# Replacements in a minibinder designed against a nitroreductase

The target was a nitroreductase from Chloroflexota, or possibly one domain of it: MKGNGFITWMLRSPLHGMLSSSTMLVTVTGSTSGRPITTPVNYAQQGNTLWVTSFRKRSWWRNLRGGWPVELQIKGKGVQGWGRAIEDRPEVEAALSNYLQRLPKSAKYFGVTLDENGQPRPEDIAHAAQDRVMVEIVVE

The starting design was an 85-residue minibinder: MTDEEMEKVLEEFKKAFEEYMRKQKEARKKRGKKGVDLKIAREFLRELRRLIRENDLDMGMYSFLKEVIEWVLKQMKEEKEREAQ

Co-folded model of the target and the binder:
Amino acid sequence: MKGNGFITWMLRSPLHGMLSSSTMLVTVTGSTSGRPITTPVNYAQQGNTLWVTSFRKRSWWRNLRGGWPVELQIKGKGVQGWGRAIEDRPEVEAALSNYLQRLPKSAKYFGVTLDENGQPRPEDIAHAAQDRVMVEIVVE
Amino acid sequence: MTDEEMEKVLEEFKKAFEEYMRKQKEARKKRGKKGVDLKIAREFLRELRRLIRENDLDMGMYSFLKEVIEWVLKQMKEEKEREAQ
């Protein structure tokens, strides 16, 4: 299923407003192909900034290396944003740590142990970060 | 998970959801009132859990399928409450 087809199908279904807690759809239009790529993402919100993780081997984030416009379907609404990919290992580790402090229930998925104060174990963060990038999305 | 694996999981999900909606529409028509057939809902939950179990999902797809599961469970709870009245 192509990204635009899934968004259209999703918007016409009863699922349209269901994604309200921490899942949204992100669409990135390719700079080379002009074709959109849409993916569901889990996000942590910090003010007007949404933090997203992705496996490195996914392609959707690659046009975001220098910053790029993104379209979001979040809480049943279309929203514009500016996405920037973060690939550098120390920055990914820091961002993932902050992400999990904001979304502690997600820590188990990443194999990350949290202490009593909600601080992620550094060795677990390093392990989880090696296959991932982070994406910073500023909402307009 | 690769982009191709993501597309396959989304396509499987779309098909499963469309089948779920079709079956629930027929069940509502047969019983003559709104609500959720609990057997049909349990079948759909089994398929969603299979997709989570059998695929190496990234966090976004995992979160998406978990939220759909919660949505179905909420509807089943509401239906059980109506049946108890």

The site included a largely hydrophobic patch (target F6, W9, P14, L15, M18 and L19), strand residues T23, P40 and N42, and the regions around R58 and Y109. The binder met it mainly with helices 1 and 3. Every structure and outcome described here was computed rather than measured.

Each trial made replacements in the binder and was compared with the reference, the best design up to that point.

## Trial 1: D3W/F17W

Binder D3 formed a salt bridge with target R58 and hydrogen bonds with S59, while binder F17 lay against target W9, P14 and L15.

When evaluated, D3W/F17W was predicted to hurt binding badly. W3 traded its polar bonds for contact with target I37 and W60, and W17 additionally reached target M18. Losing the charge pair may have been costly, although either replacement could have been responsible.

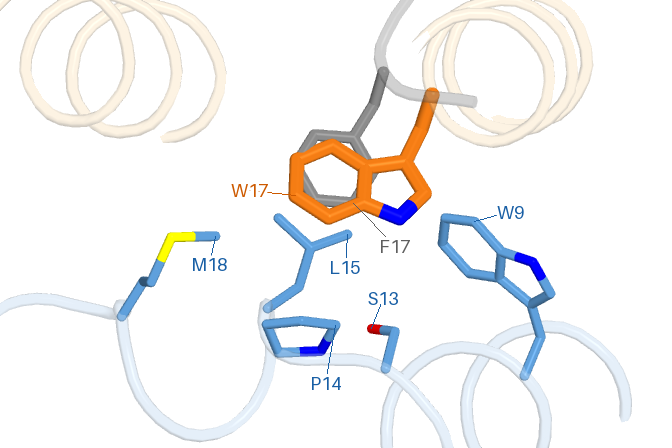
F17W beside target W9, P14, L15 and M18, with old side chains gray, new ones orange and target residues blue. Only one of the repeated predictions is pictured each time, with dashes for its possible hydrogen bonds; the text counts only contacts that most of the models share.

## Trial 2: S63A

Binder S63 hydrogen-bonded to target T23 and N42.

If tested, S63A would be expected to come out level with the reference. Alanine lost both bonds but still touched target N42. The hydroxyl apparently added little, perhaps because such bonds only replace those made with water.

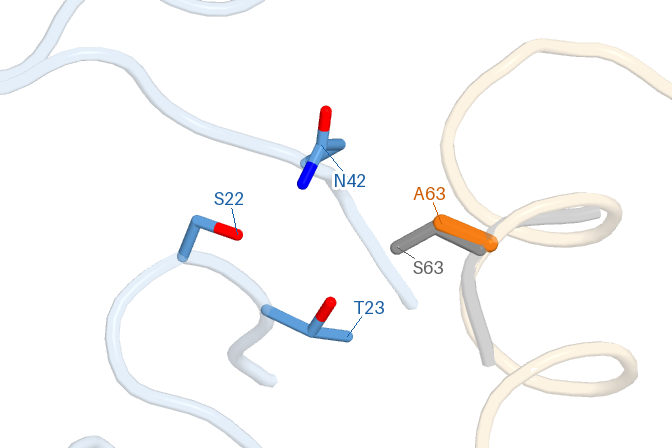
S63A with target S22, T23 and N42.

## Trial 3: T2I/E18L/L57I

Binder T2 touched target K57, E18 hydrogen-bonded to target W9, and the backbone of L57 bonded to target Y109.

T2I/E18L/L57I pushed predicted binding sharply downward. I2 added contact with target R58, I57 kept its backbone bond, and L18 touched target W9 without bonding to it. Binder D3 also lost its salt bridge. These two polar losses may have outweighed the added hydrophobic contact.

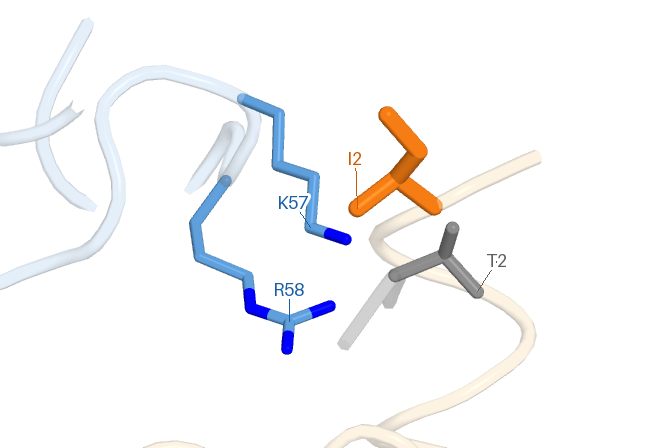
T2I with target K57 and R58.

## Trial 4: E18A/D58K/Y62R

Besides E18, with its bond to target W9, this trial changed binder D58, which paired with target R58, and Y62, which rested on target Y109.

Evaluation predicted that E18A/D58K/Y62R would severely hurt binding. The variant could not be placed reliably on the target. Putting lysine beside target R58 plausibly turned attraction into repulsion, but that effect was not isolated.

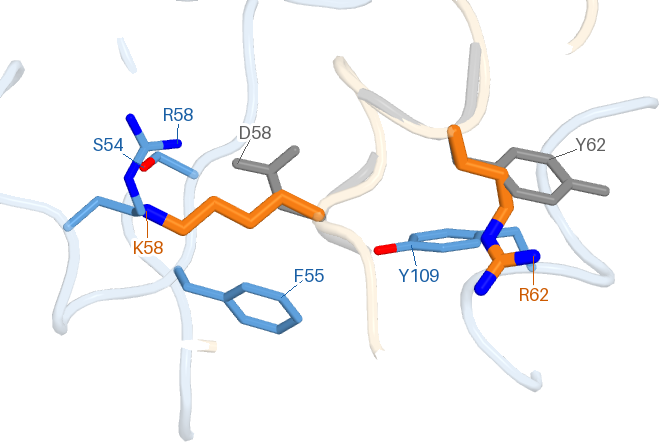
D58K/Y62R laid onto the reference pose, with target S54, F55, R58 and Y109.

## Trial 5: M6E/E67D

Binder M6 lay against target P40 and R58. Binder E67 touched target L19 and hydrogen-bonded to S21 and T23.

In a test, M6E/E67D would be expected to finish ahead, and it became the reference. E6 gave target R58 another salt bridge and hydrogen-bonded to T39. The shorter D67 bonded to target S20 and T23. An acid plausibly suited the arginine better than methionine had, though the credit could not be divided.

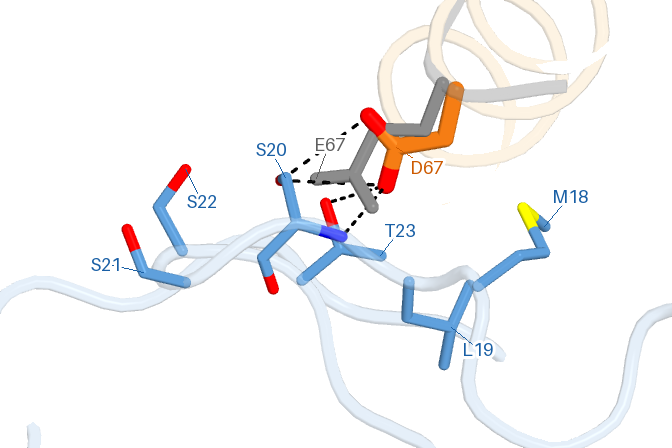
E67D with target M18, L19, S20, S21 and T23.

## Trial 6: F17A/D67P/V68I

Binder F17 covered target W9, P14 and L15, D67 bonded to target S20 and T23, and V68 touched target L15 and M18.

F17A/D67P/V68I drove predicted binding far downward, leaving no dependable model of the complex. Alanine removed a broad aromatic surface, proline could have distorted helix 3, and isoleucine added bulk. Any of these might have contributed.

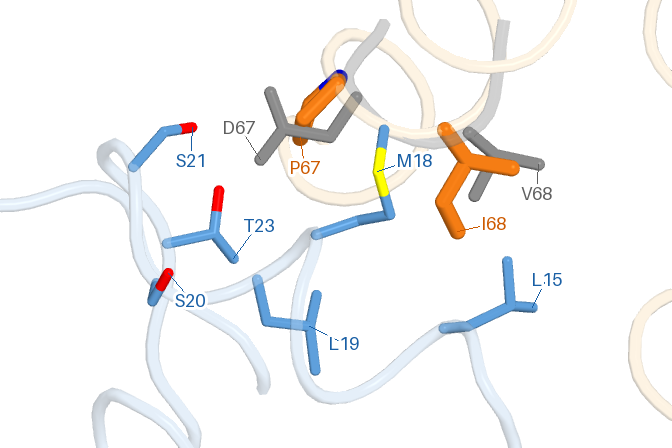
D67P/V68I with target L15, M18, L19, S20 and T23.

## Trial 7: M59P

Binder M59 nestled against target N42, Y109 and F110, and its backbone hydrogen-bonded to Y109.

On evaluation, M59P was predicted to hurt binding. Proline still touched both aromatic rings but lost target N42 and, having no amide hydrogen, the backbone bond. Its short, rigid ring may have fitted here less well than a long, flexible side chain.

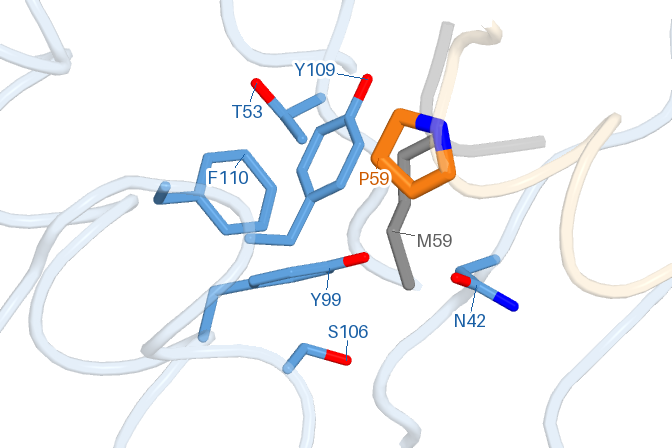
M59P with target N42, S106, Y109 and F110.

## Trial 8: V68A

Binder V68 sat against target L15 and M18.

If tested, V68A would be expected to come out ahead, so it was carried forward. Alanine kept only the contact with target M18, and the contacts alone did not explain the gain. Alanine favors helices more than valine does, and its smaller size may have eased crowding.

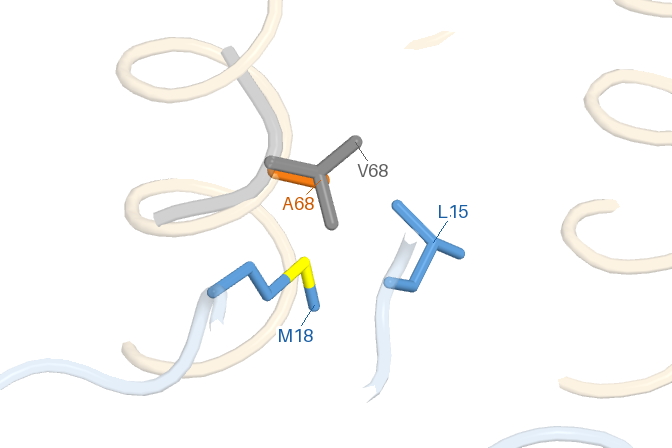
V68A with target L15 and M18.

## Trial 9: M1Y/K14W/Y62F

Binder M1 touched target F55, K14 touched target M1 and W9, and Y62 touched target Y109.

M1Y/K14W/Y62F moved predicted binding downward, and the binder shifted. Y1 bonded to target K57 and R58, W14 met target F6 and W9, and F62 moved to target R58. Binder D3 lost its salt bridge and E6 its bond to target T39, losses that the new contacts apparently did not repay.

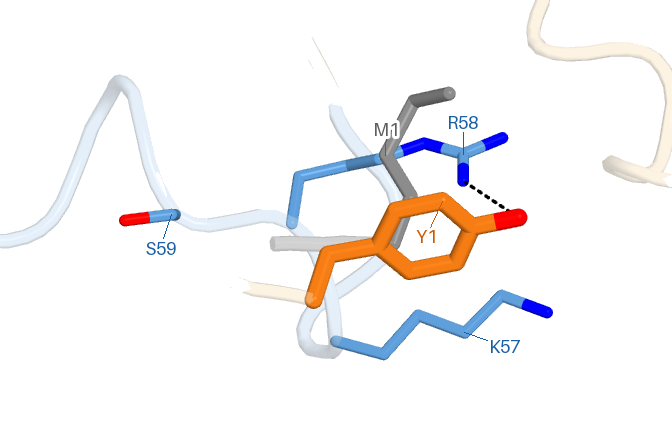
M1Y with target K57, R58 and S59, the old binder laid onto the new pose.

## Trial 10: E11D/K14R/D67G

Binder E11 only grazed target M1, K14 touched target M1 and W9, and D67 bonded to target S20 and T23.

When evaluated, E11D/K14R/D67G was predicted neither to help nor to hurt binding. D11 remained peripheral, R14 met target F6, and G67 made only faint contact. The hydrogen bonds at binder position 67 therefore seemed dispensable, unless other changes compensated.

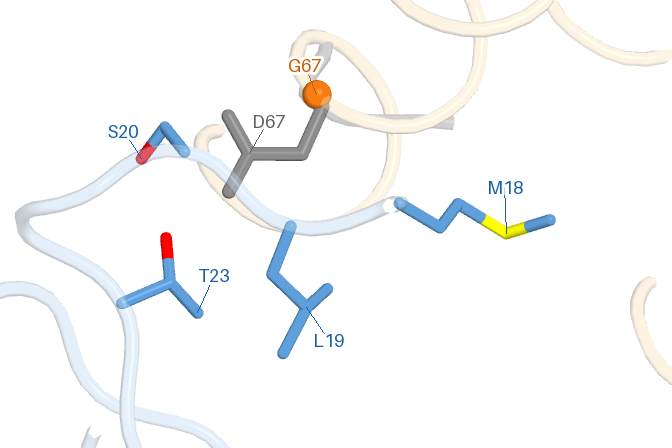
D67G with target M18, L19, S20 and T23.

## Trial 11: R28E

Binder R28, in helix 1, had no consistent contact with the target.

A test of R28E would be expected to find it level with the reference. Glutamate made no lasting contact either, which probably explained why the charge reversal was tolerated.

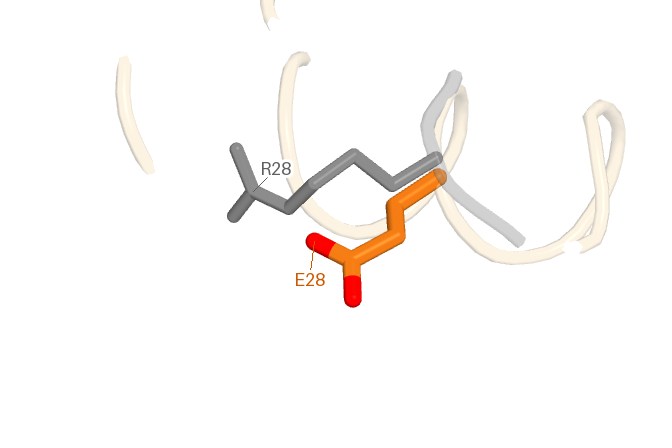
R28E, with no target residue close enough to be drawn.

## Trial 12: K14I/S63T/F64H

Binder K14 touched target M1 and W9, S63 bonded to target T23 and N42, and F64 was surrounded by target F6, M10, M18, L19 and P40.

K14I/S63T/F64H sent predicted binding steeply downward, and no reliable placement emerged. Polar histidine in so hydrophobic a pocket was a likely cause, although the two β-branched residues could also have strained their helices.

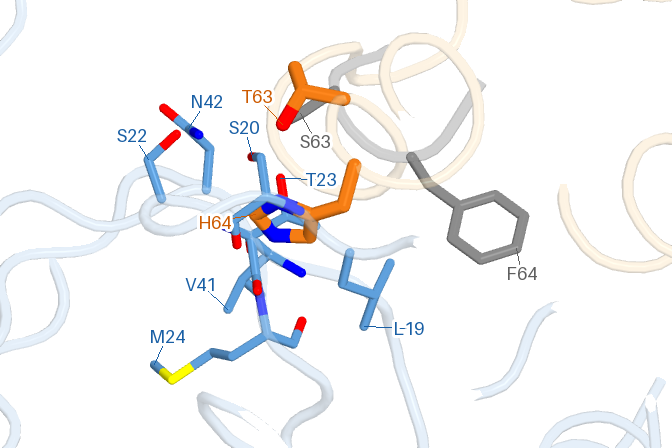
F64H/S63T laid onto the reference pose, with target L19, T23, V41 and N42.

## Trial 13: E6D/L10A/G60E

Binder E6 bonded to target T39 and R58, L10 leaned on target F6, and G60 lay just within reach of target P40, V41 and N42.

Evaluation predicted that E6D/L10A/G60E would greatly hurt binding, and the complex could not be modelled with confidence. The shorter acid may have missed its partners, alanine may have left a cavity, or glutamate may have crowded the target strand.

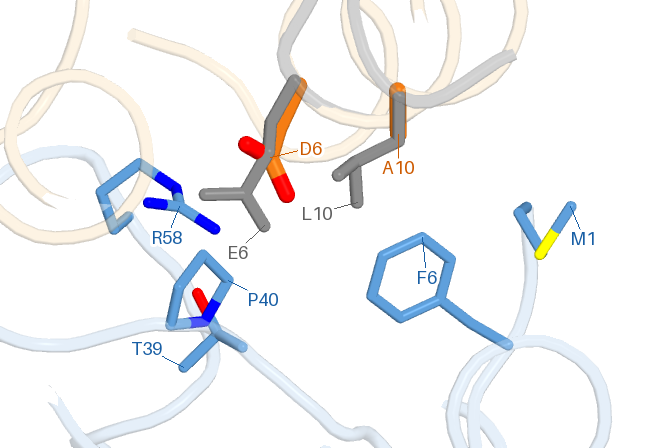
E6D/L10A laid onto the reference pose, with target F6, T39, P40 and R58.

## Trial 14: E11D/F64Y

Binder E11 brushed target M1, while F64 occupied the hydrophobic pocket.

If tested, E11D/F64Y would be expected to match the reference. D11 stayed marginal, and Y64 kept the phenylalanine's contacts while also reaching target L25. The pocket apparently accepted a hydroxyl when the six-membered ring remained.

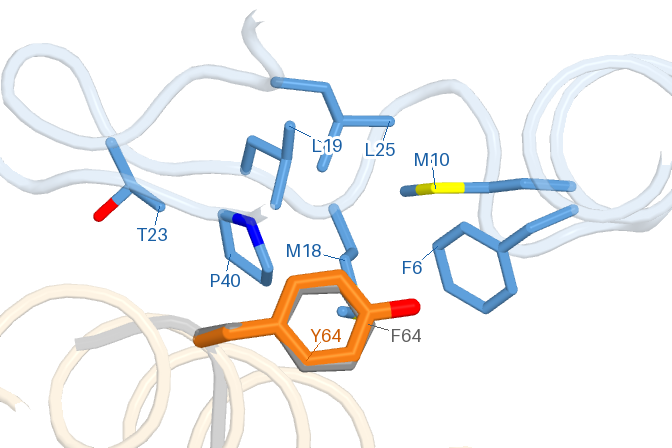
F64Y with target F6, M10, M18, L19, L25 and P40.

## Trial 15: L57I/D67A/W71F

The backbone of binder L57 bonded to target Y109, D67 bonded to target S20 and T23, and W71 spanned target P14, L15 and M18.

L57I/D67A/W71F pushed predicted binding downward. I57 kept its bond, A67 only skimmed target M18, and F71 lost target P14 and L15. Since glycine had been tolerated at position 67, the smaller ring at 71 was a plausible cause, though it was not tested alone.

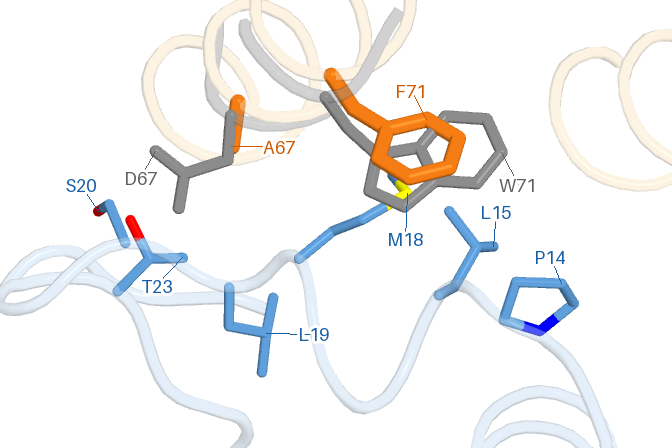
D67A/W71F with target P14, L15, M18, S20 and T23.

## Trial 16: K14R

Binder K14 lay alongside target M1 and W9.

Evaluated alone, K14R was predicted neither to help nor to hurt binding. Arginine kept both contacts, suggesting that either long, basic side chain could flank the tryptophan.

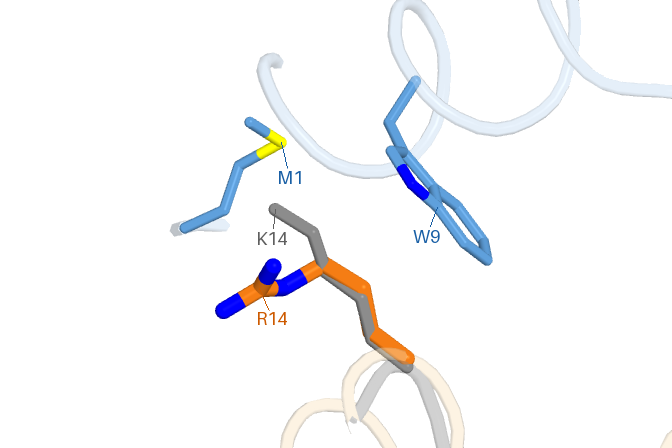
K14R with target M1 and W9.

## Trial 17: K30R/D58T/Y62R

Binder K30 had no persistent target contact. Binder D58 touched target S54, bonded to the F55 backbone and paired with R58, while binder Y62 rested on target Y109.

In a test, K30R/D58T/Y62R would be expected to come out ahead, and it became the reference. Neither new arginine held a target contact, and T58 only grazed target R58. Both backbone bonds to target Y109 disappeared, but binder D3 gained a bond to the target W60 backbone, and binder E6 settled against target T39 and P40.

Helix 1 may have seated better, though no single replacement could be credited. Y62R had also appeared in trial 4, which pointed to E18A or D58K as the liability there.

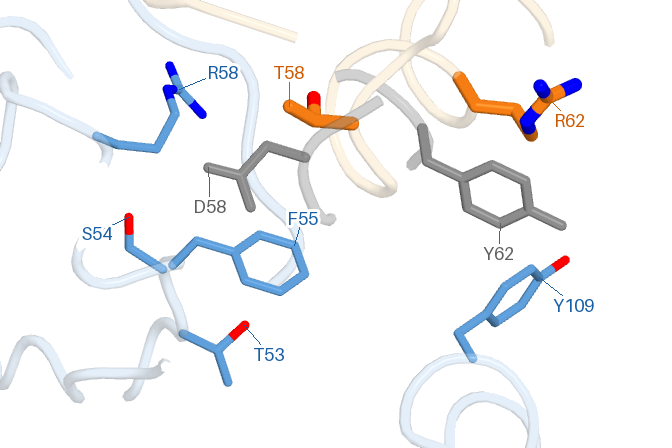
D58T/Y62R with target S54, F55, R58 and Y109.

## Trial 18: M59R

Binder M59 still touched target N42, Y109 and F110.

M59R left predicted binding essentially unmoved. Arginine kept target Y109, gave up N42 and F110, and hydrogen-bonded to S106. The new bond may have offset the lost packing.

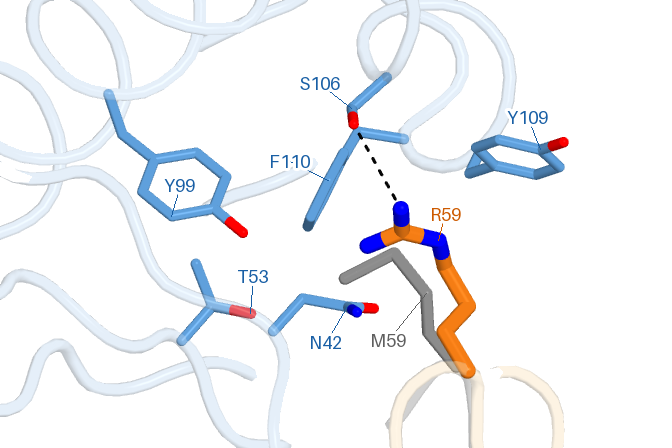
M59R with target N42, S106, Y109 and F110.

## Trial 19: K14R

In the current reference, binder K14 touched only target W9.

Evaluated in this background, K14R was again predicted to make no real difference to binding. Arginine preserved the contact, and the two residues appeared interchangeable.

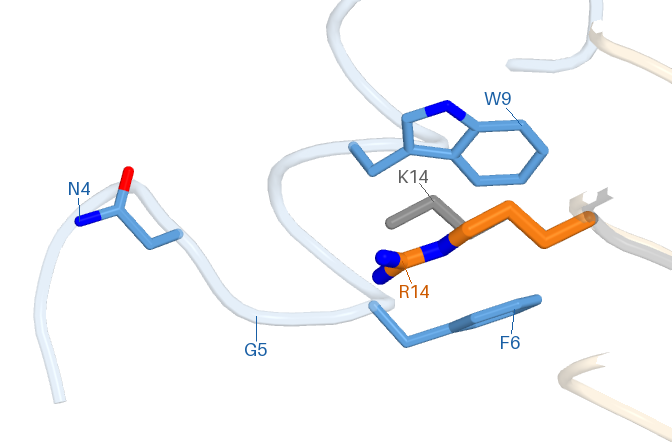
K14R with target N4, G5, F6 and W9.

## The resulting design

The best design overall came from trial 17 and carried M6E/K30R/D58T/Y62R/E67D/V68A. Its interface was modelled with confidence, and its predicted binding was far better than that of the starting design.

Its sequence was: MTDEEEEKVLEEFKKAFEEYMRKQKEARKRRGKKGVDLKIAREFLRELRRLIRENDLTMGMRSFLKDAIEWVLKQMKEEKEREAQ

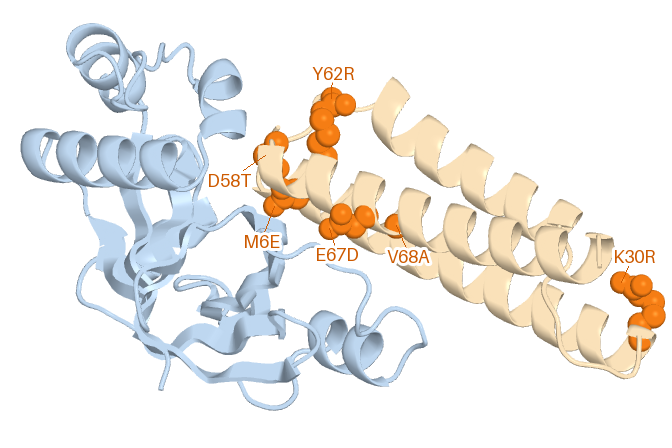
The final complex, with the target pale blue, the binder pale orange and side chains that differ from the start as orange spheres.

## What the target wants from a binder

The predictions favored broad hydrophobic cover of the patch around target F6, W9, L15 and M18. Binder L10, F13, F17 and W71 supplied it, with phenylalanine or tyrosine in the pocket at position 64 and alanine rather than valine at 68. They also favored acids at binder positions 3 and 6, facing target R58, and retention of E18 beside target W9. Long side chains suited binder position 59 (methionine or arginine) and position 14 (lysine or arginine). The hydrogen bonds from binder positions 63 and 67 appeared optional.

The predictions argued against proline at binder position 59. More tentatively, because these replacements came in groups, they disfavored smaller side chains at 10, 17 or 71, histidine at 64, glutamate at 60, proline at 67, lysine at 58, and removal of the acid at 3 or 18.